Reshaping a nanobody against a Bacillales transposase

The target, a transposase from Bacillales (possibly a single domain of it): MKNHVYQNGRLIQTNKKFSALKQKQKEWITNELRQRYISAINHPHVKLNPKKRDQILDEVYDLIEGKEIWIPYGEVKRHYFSKIPSFIRKNKKMMQEEIKGES

The starting binder, a 123-residue nanobody: DVQLVESGGGLVQAGGSLRLSCAASGFTFSRYPMYWGRQAPGKGREWVSGISADSDYIYYASSVKGRFTISRDNAKNTLYLQMNNLKPEDTALYYCATPPNGFYSDTDLRFYWGQGTQVTVSS

This is the structural model for those sequences.
């Protein structure tokens, strides 16, 4: 069967898209990425350097494998990179609102 | 429970120096960014400086850049602010802050703030 391999006695779809995950799995993965990314930045509009950015992806992917959730690494990477602008906007909004009512 | 306790404030002459400390407990300090904020009399609170969990990213407000130095010691769960060449306009209540556990979802995140330490700079 094209786009499948056996791994540990299980038939695994090699071309599985992130969108094909269960909704709770997608939410959990996004939350783990967001928490780590925002916790690593300390300033509105700061992007993480590639080394730290990629370390976060690798940490989250290890958690995904530990839960035995099958999804290709490249699909999680694509999703993660697409969400980074939203993580930066969330951090900016959070910091601005924390002092908004103090004037 | 998250607890942040600032110390090291006091009265100092303009041009002097102070070193603030923030002792943290109740969360995994080494995993979260830390911030200094301040509130001068009759003014709103403002961000002063921030530092990432591993100290790779450091931010200063333009009014303090070159005079203040933020640092952290993750082994001691302590945040620092070295303040040099102090000016009367630096007079404020200084707070440390962090949003531990606040980044789990798209819901609202909360910062925890210490009670603050007073810095008064006389001319």
């Amino acid at each position: 069967m094209k786009n499948h391999v056996y791994q540990n006695g299980r038939l695994i779809q090699t071309n599985k898209k992130f969108s094909a995950l269960k909704q709770k799995q997608k939410e959990w993965i996004t939350n783990e990425l967001r928490q780590r990314y925002i916790s690593a930045i300390n300033h509105p509009h700061v992007k993480l350097n590639p080394k730290k950015r990629d370390q976060i992806l690798d940490e989250v992917y290890d958690l995904i494998e530990g839960k035995e959730i099958w999804i290709p690494y490249g699909e999680v990477k694509r999703h993660y990179f697409s969400k980074i602008p939203s993580f930066i906007r969330k951090n900016k909004k959070m910091m601005q609102e924390e002092i908004k009512g103090e004037s | 429970d998250v607890q942040l306790v600032e110390s090291g404030g006091g009265l100092v002459q303009a041009g002097g120096s102070l070193r603030l400390s923030c002792a943290a407990s109740g969360f995994t300090f080494s995993r979260y960014p830390m911030y200094w904020g301040r509130q001068a009399p009759g003014k709103g609170r403002e961000w002063v400086s921030g530092i990432s969990a591993d100290s790779d990213y450091i931010y200063y407000a333009s009014s303090v850049k070159g005079r203040f130095t933020i640092s952290r010691d993750n082994a001691k769960n302590t945040l620092y602010l070295q303040m040099n060449n102090l000016k009367p306009e630096d007079t404020a209540l200084y707070y440390c802050a962090t949003p531990p556990n606040g980044f789990y979802s798209d819901t609202d995140l909360r910062f925890y703030w210490g009670q603050g330490t007073q810095v008064t700079v006389s001319s």

The site comprises two helical stretches of the target, around Asn31 to Ala40 and Lys90 to Ile99, and a loop from Ile41 to Asn49. The binder's CDR2 lies along the loop, CDR3 spans the helices, and framework residues Arg45, Trp47 and Trp113 lean on the second helix. Numbering is sequential along each chain and follows no antibody scheme. Every structure and effect described here comes from computer prediction, with nothing measured.

1. F103M + F111N replaces two CDR3 rings: Phe103 rests on target Gln35, Ile38 and Met94, and Phe111 on target Met94 and Glu98. The binder is predicted to underperform the starting design by a wide margin. No reliable pose emerges, but removing both rings plausibly leaves target Met94 poorly covered.

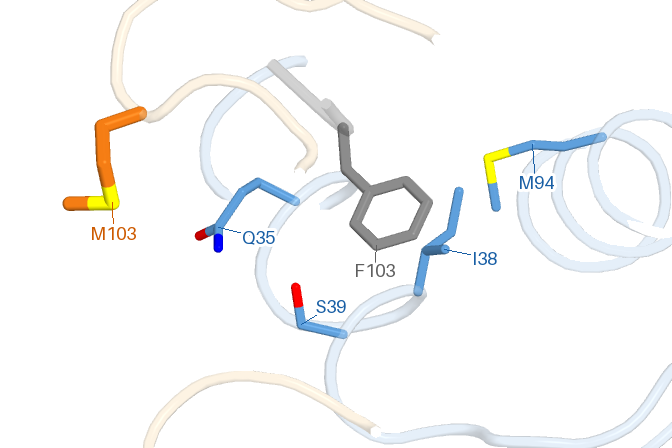
F103M laid onto the earlier pose near target Gln35, Ile38 and Met94, with the old side chain gray, the new one orange and target residues blue. In every panel, a dashed line is a polar contact in that particular model; the text goes by what most predictions agree on, which may be fewer bonds.

2. F103P + T107S removes the same Phe103 ring along with binder Thr107, which grazes target Lys90. Against the starting design, the variant roughly ties on predicted affinity. Pro103 only brushes target Arg34, and Ser107 has no lasting contact. Binder Arg110 gains a salt bridge to target Glu98, which may offset the lost packing.

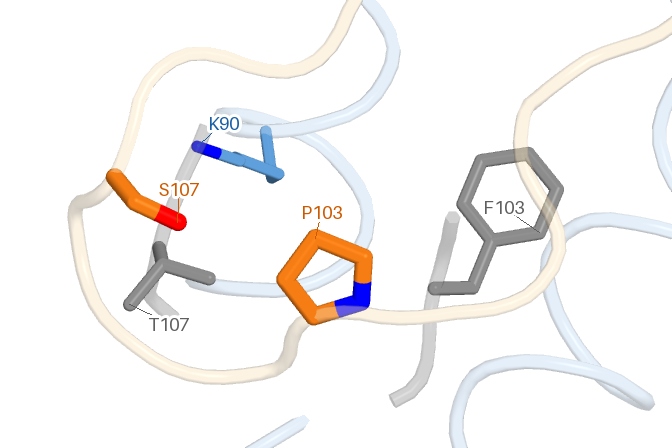
F103P + T107S near target Lys90, with the old binder laid onto the new pose.

3. Y32R + F103W enlarges the ring at 103 and replaces CDR1 Tyr32, in faint contact with target Gln35 and Ser39. There is reason to expect binding that is neither stronger nor weaker. The pose shifts: Trp103 lies against target Met94 and Met95 and hydrogen-bonds to Glu98, while binder Arg32 finds no steady partner and Pro33 loses its packing on target Ser39. Gains and losses appear to cancel.

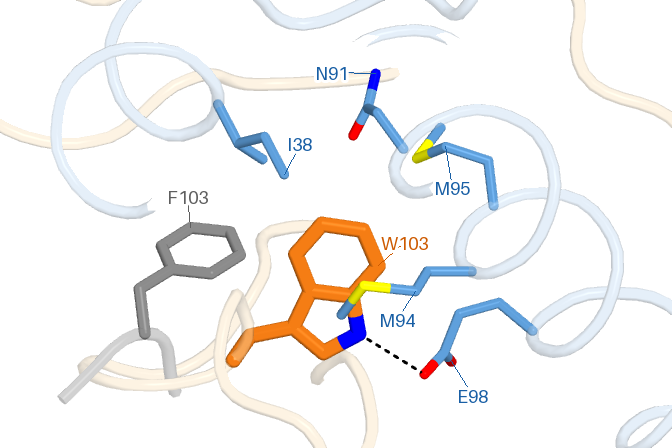
F103W near target Met94, Met95 and Glu98, with the old binder laid onto the new pose.

4. F103Y + D106H adds a hydroxyl at 103 and removes CDR3 Asp106, which makes a salt bridge with target Arg34 and a backbone hydrogen bond to Lys90. Predicted recognition of the target is intact. His106 disengages, but Tyr103 hydrogen-bonds to target Glu98 and the Met94 backbone, and binder Tyr104 takes over the bond to Lys90. CDR3 seems able to compensate by rearranging.

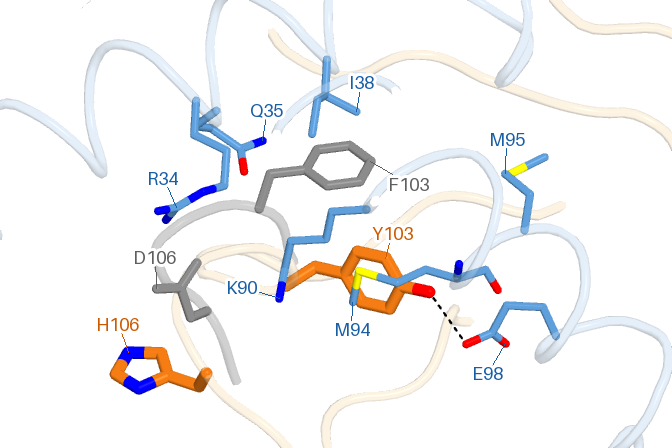
F103Y + D106H among target Arg34, Lys90, Met94 and Glu98.

5. Y57N + D108R changes CDR2 Tyr57, which covers target Val46 and Leu48 and hydrogen-bonds to Asn42 and Asn49, and CDR3 Asp108, which has no stable contact. The modelled interaction is essentially undisturbed. Asn57 keeps only the bond to Asn42, made through its backbone, and Arg108 stays free. New CDR3 contacts, including Tyr104 against target Ile38, may make up the difference.

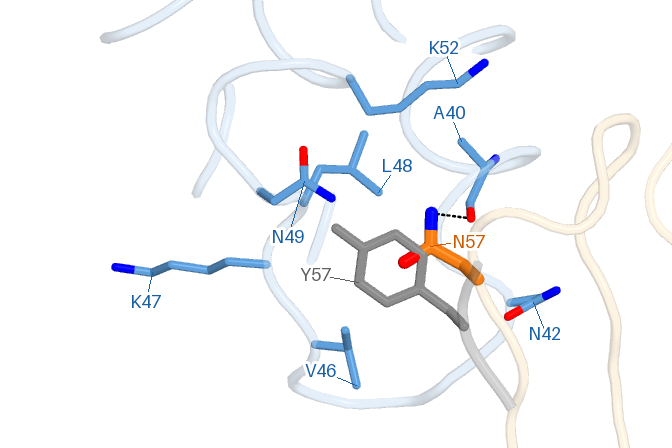
Y57N beside target Asn42, Val46, Leu48 and Asn49.

6. Y35T + F103H alters Phe103 again, together with CDR1 Tyr35, which sits against target Asn42 and Met95. The binder is predicted to fall far short of the starting design, and cannot be placed with confidence. Since position 103 has accepted very different side chains, losing Tyr35 is the likelier cause, although histidine is not tested alone.

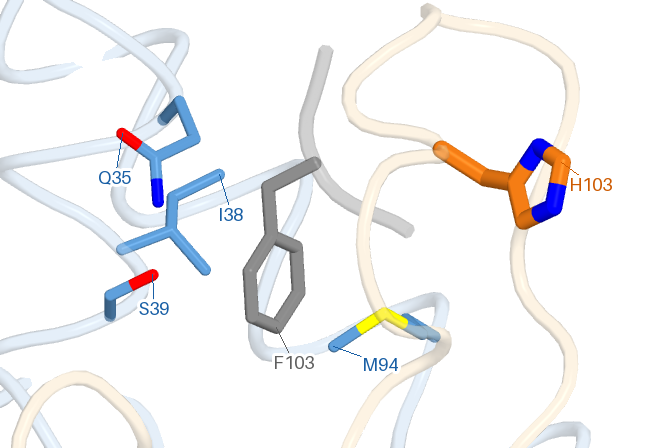
F103H laid onto the earlier pose near target Gln35, Ile38 and Met94.

7. Y57W + F111W enlarges two binder rings, Tyr57 on the target loop and Phe111 on target Met94 and Glu98. Against the starting design, the variant loses on predicted affinity. Its pose is uncertain. Either tryptophan may be too bulky for its place, a reminder that aromatic residues are not interchangeable.

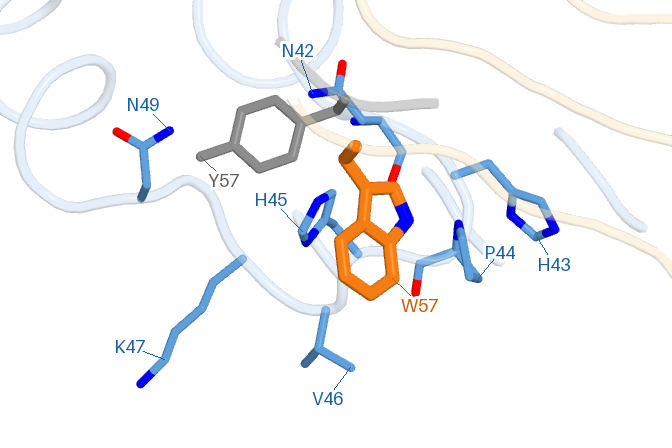
Y57W beside target Asn42, His43, Val46 and Asn49.

8. G50R + Y57V changes two CDR2 residues whose backbones both hydrogen-bond to target Asn42. Binding is expected to be weaker, and no dependable pose is found. A smaller residue at 57 has been tolerated once, so suspicion falls on Arg50, which may crowd a spot where glycine allows close approach.

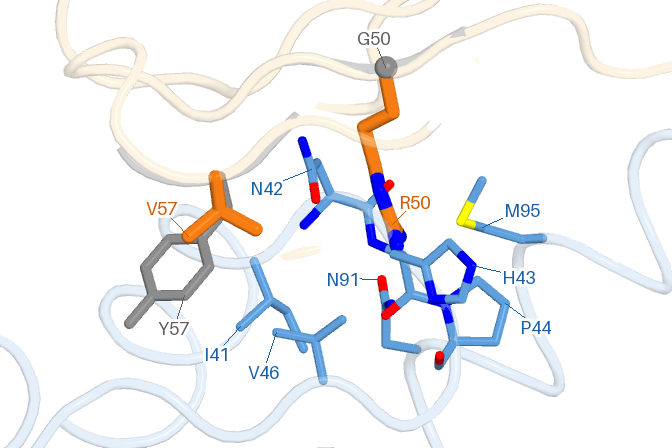
G50R + Y57V laid onto the earlier pose near target Asn42, Val46 and Met95.

9. A53P + P99L replaces CDR2 Ala53, which grazes target Ser39, and CDR3 Pro99, which grazes target Met94. Predicted recognition is better, making this the best design so far, and both substitutions carry forward. Pro53 nestles against target Ser39 and Ala40, while Leu99 lightly touches target Ile38 and Met94. Added nonpolar contact at either position could explain the gain.

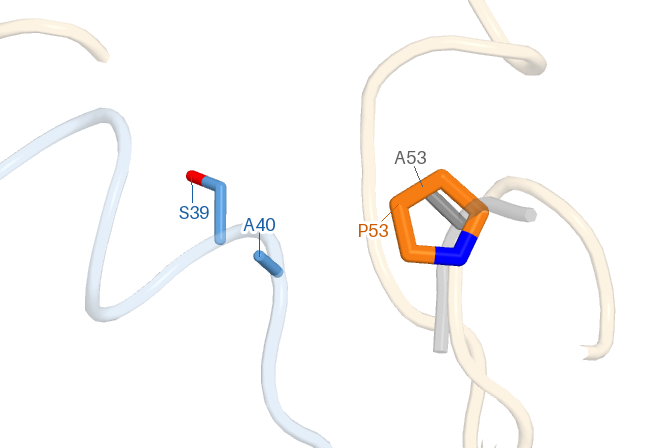
A53P beside target Ser39 and Ala40.

10. Y35Q + D106Y takes binder Tyr35 off target Asn42 and Met95 and replaces binder Asp106, now resting on target Arg34 and Lys90. With these substitutions the modelled interaction is severely undermined, and the pose is unresolved. Asp106 has been replaced before without cost, which again suggests the missing ring at 35, though a bulky Tyr106 could contribute.

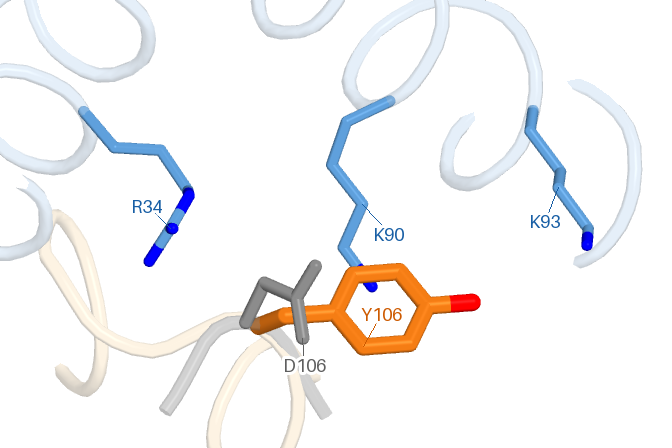
D106Y laid onto the earlier pose near target Arg34, Lys90 and Lys93.

11. Y104W + S105G changes CDR3 Tyr104, here just reaching target Asn31 and Glu32, and its unengaged neighbor Ser105. The binder is predicted to perform like the best design so far. Trp104 skims target Gln35, Gly105 skims target Asn31, and binder Asn101 settles against Gln35. The larger ring probably buries too little surface to matter.

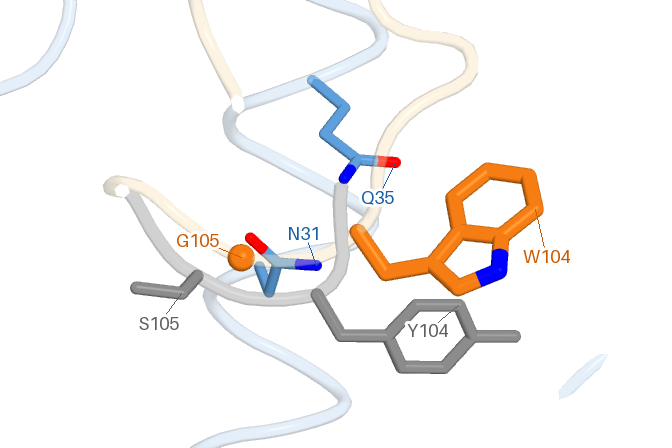
Y104W + S105G near target Asn31 and Gln35, with the old binder laid onto the new pose.

12. Y32W + Y35R replaces two CDR1 tyrosines, Tyr32 at the edge of target Ser39 and Tyr35 on target Asn42 and Met95. Against the best design so far, the variant loses heavily on predicted affinity. There is no trustworthy pose to inspect, but a charged, flexible arginine is probably a poor substitute for a ring lying against methionine.

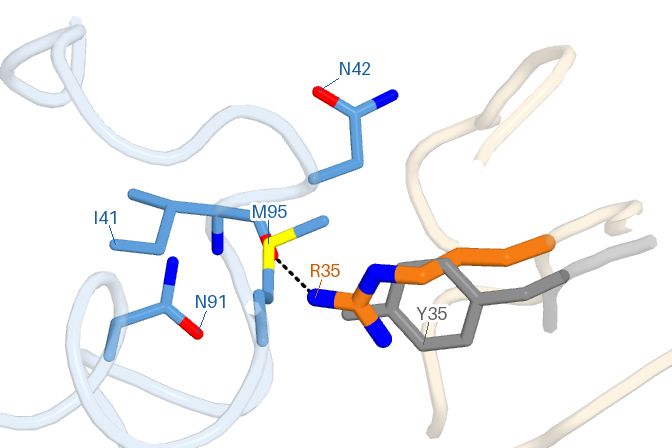
Y35R among target Ile41, Asn42, Asn91 and Met95.

13. R31H + Y104G changes two marginal contacts, CDR1 Arg31 with target Ser39 and CDR3 Tyr104 with target Asn31 and Glu32. There is reason to expect stronger binding, and both substitutions join the best design so far. His31 still only brushes Ser39, and Gly104 brushes target Glu32 and Gln35, so the contacts do not explain the gain. Reduced positive charge or a freer CDR3 backbone might.

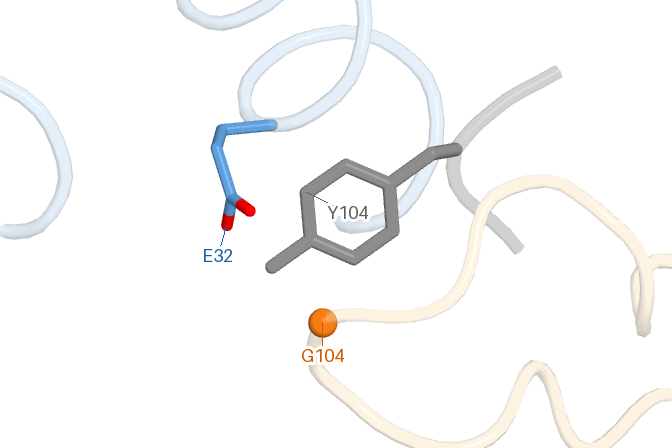
Y104G near target Glu32, with the old binder laid onto the new pose.

14. H31R + D56E restores arginine in place of binder His31, near target Ser39, and lengthens CDR2 Asp56, which has no steady partner. Predicted recognition is poorer. Arg31 now sits close to target Arg36, suggesting charge repulsion. However, Glu56 also changes, grazing target Lys52, and binder Pro53 and Tyr57 lose packing on target Ala40 and Val46, so charge may not be the whole cause.

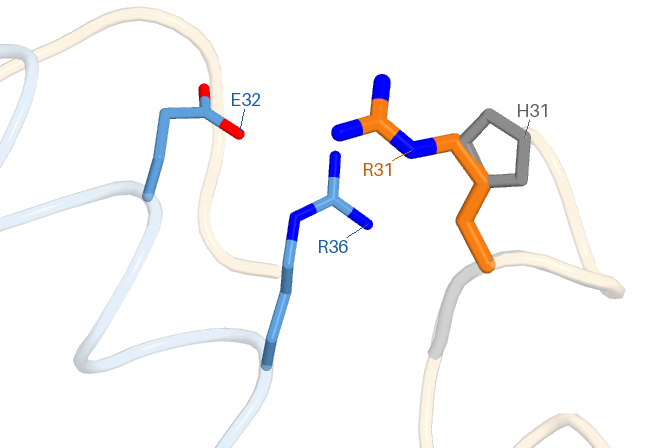
H31R near target Glu32 and Arg36, with the old binder laid onto the new pose.

15. Y35A + L109F removes the binder ring on target Asn42 and Met95 and enlarges CDR3 Leu109, which rests on target Met94. The modelled interaction is undermined. Ala35 makes no lasting contact, and binder Tyr57 loses a hydrogen bond to target Asn49. Phe109 spreads over target Arg34, Gln35, Ile38, Lys90 and Met94, yet this apparently cannot repay the loss of Tyr35.

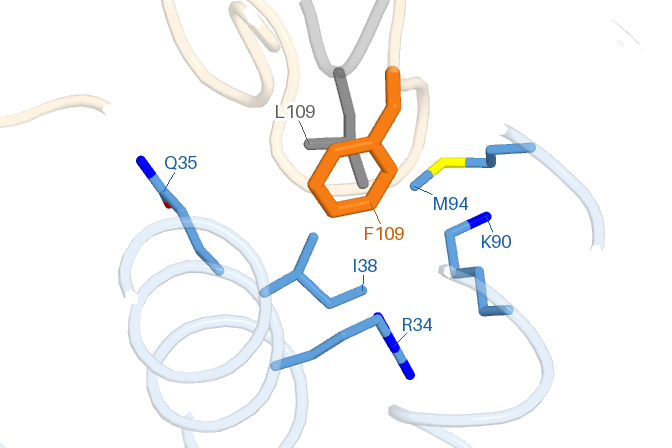
L109F among target Arg34, Gln35, Ile38, Lys90 and Met94.

16. P100A + G102P changes two CDR3 residues, neither in steady contact with the target. The binder is predicted to outperform the best design so far, and both substitutions are kept. The new residues also stay clear of the target, but binder Asp108 gains a salt bridge to target Arg34, Thr107 makes a backbone hydrogen bond to target Gln35, and Leu109 moves from target Met94 to Gln35. Proline restricts the backbone, so relocating it likely reshapes the loop.

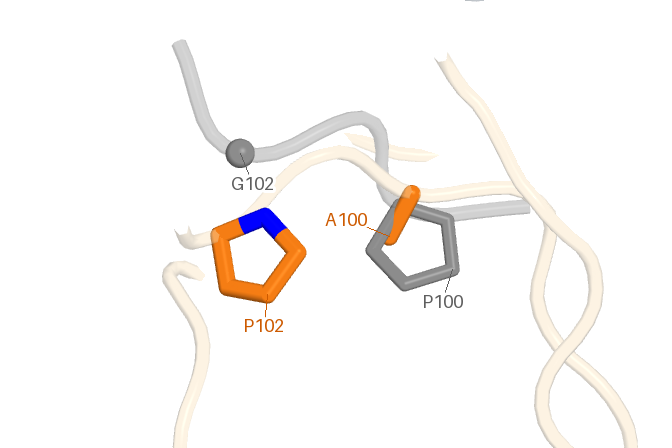
P100A + G102P, with no target residue close enough to be drawn.

17. L99P + D108E reverts binder Leu99, now seated on target Met94, and lengthens binder Asp108, which pairs with target Arg34 and hydrogen-bonds to Gln35. Against the best design so far, the variant loses greatly on predicted affinity. Pro99 merely grazes Met94, Glu108 only brushes target Lys90, and the links from binder Thr107 to target Gln35 and binder Asp56 to target Lys52 disappear. Charge is conserved, so altered reach or loop shape is the likely cause.

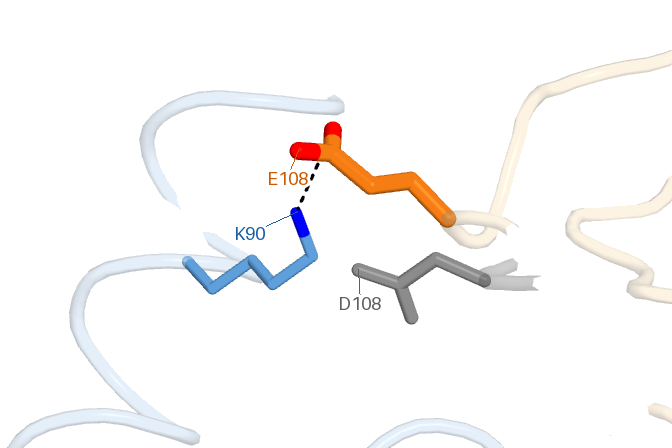
D108E near target Lys90, with the old binder laid onto the new pose.

The best design overall is design 16, carrying R31H + A53P + P99L + P100A + G102P + Y104G. It is predicted to bind far better than the start, with moderate confidence in the modelled interface.

Its sequence: DVQLVESGGGLVQAGGSLRLSCAASGFTFSHYPMYWGRQAPGKGREWVSGISPDSDYIYYASSVKGRFTISRDNAKNTLYLQMNNLKPEDTALYYCATLANPFGSDTDLRFYWGQGTQVTVSS

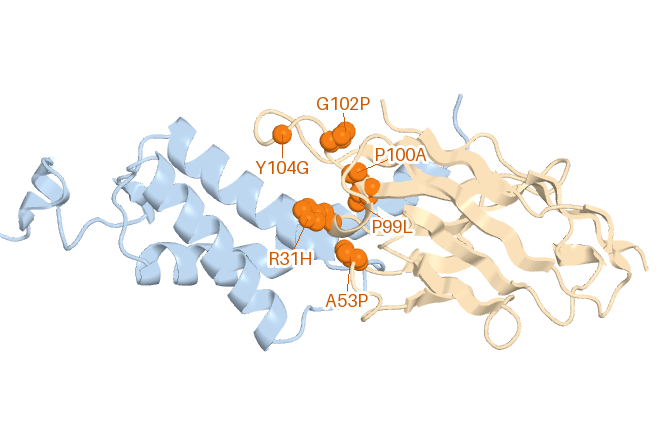
The whole final complex, with the target pale blue, the binder pale orange and side chains that differ from the start as orange spheres.

The predictions favor a binder that covers the target's Met94, Met95, Glu98 and Ile99 with aromatic and nonpolar side chains, here Tyr35, Trp47, Leu99, Phe111 and Trp113. Tyr35 has the strongest case, followed by Phe111: every design replacing either fares worse, although always alongside a second substitution. In CDR2, they favor Gly50 and the backbone at 57 bonding to target Asn42, a compact Pro53 on target Ser39 and Ala40, and acidic Asp54 and Asp56 facing target Lys52.

In CDR3, shape appears to matter more than bulk. The favored loop, with Ala100, Pro102 and Gly104, presents Asp108 to target Arg34 and Gln35, while larger rings at 103 or 104 bring no evident gain. The predictions argue against arginine at binder position 31, near target Arg36, against bulk at 50 or tryptophans at both 57 and 111, and against combining proline at 99 with glutamate at 108.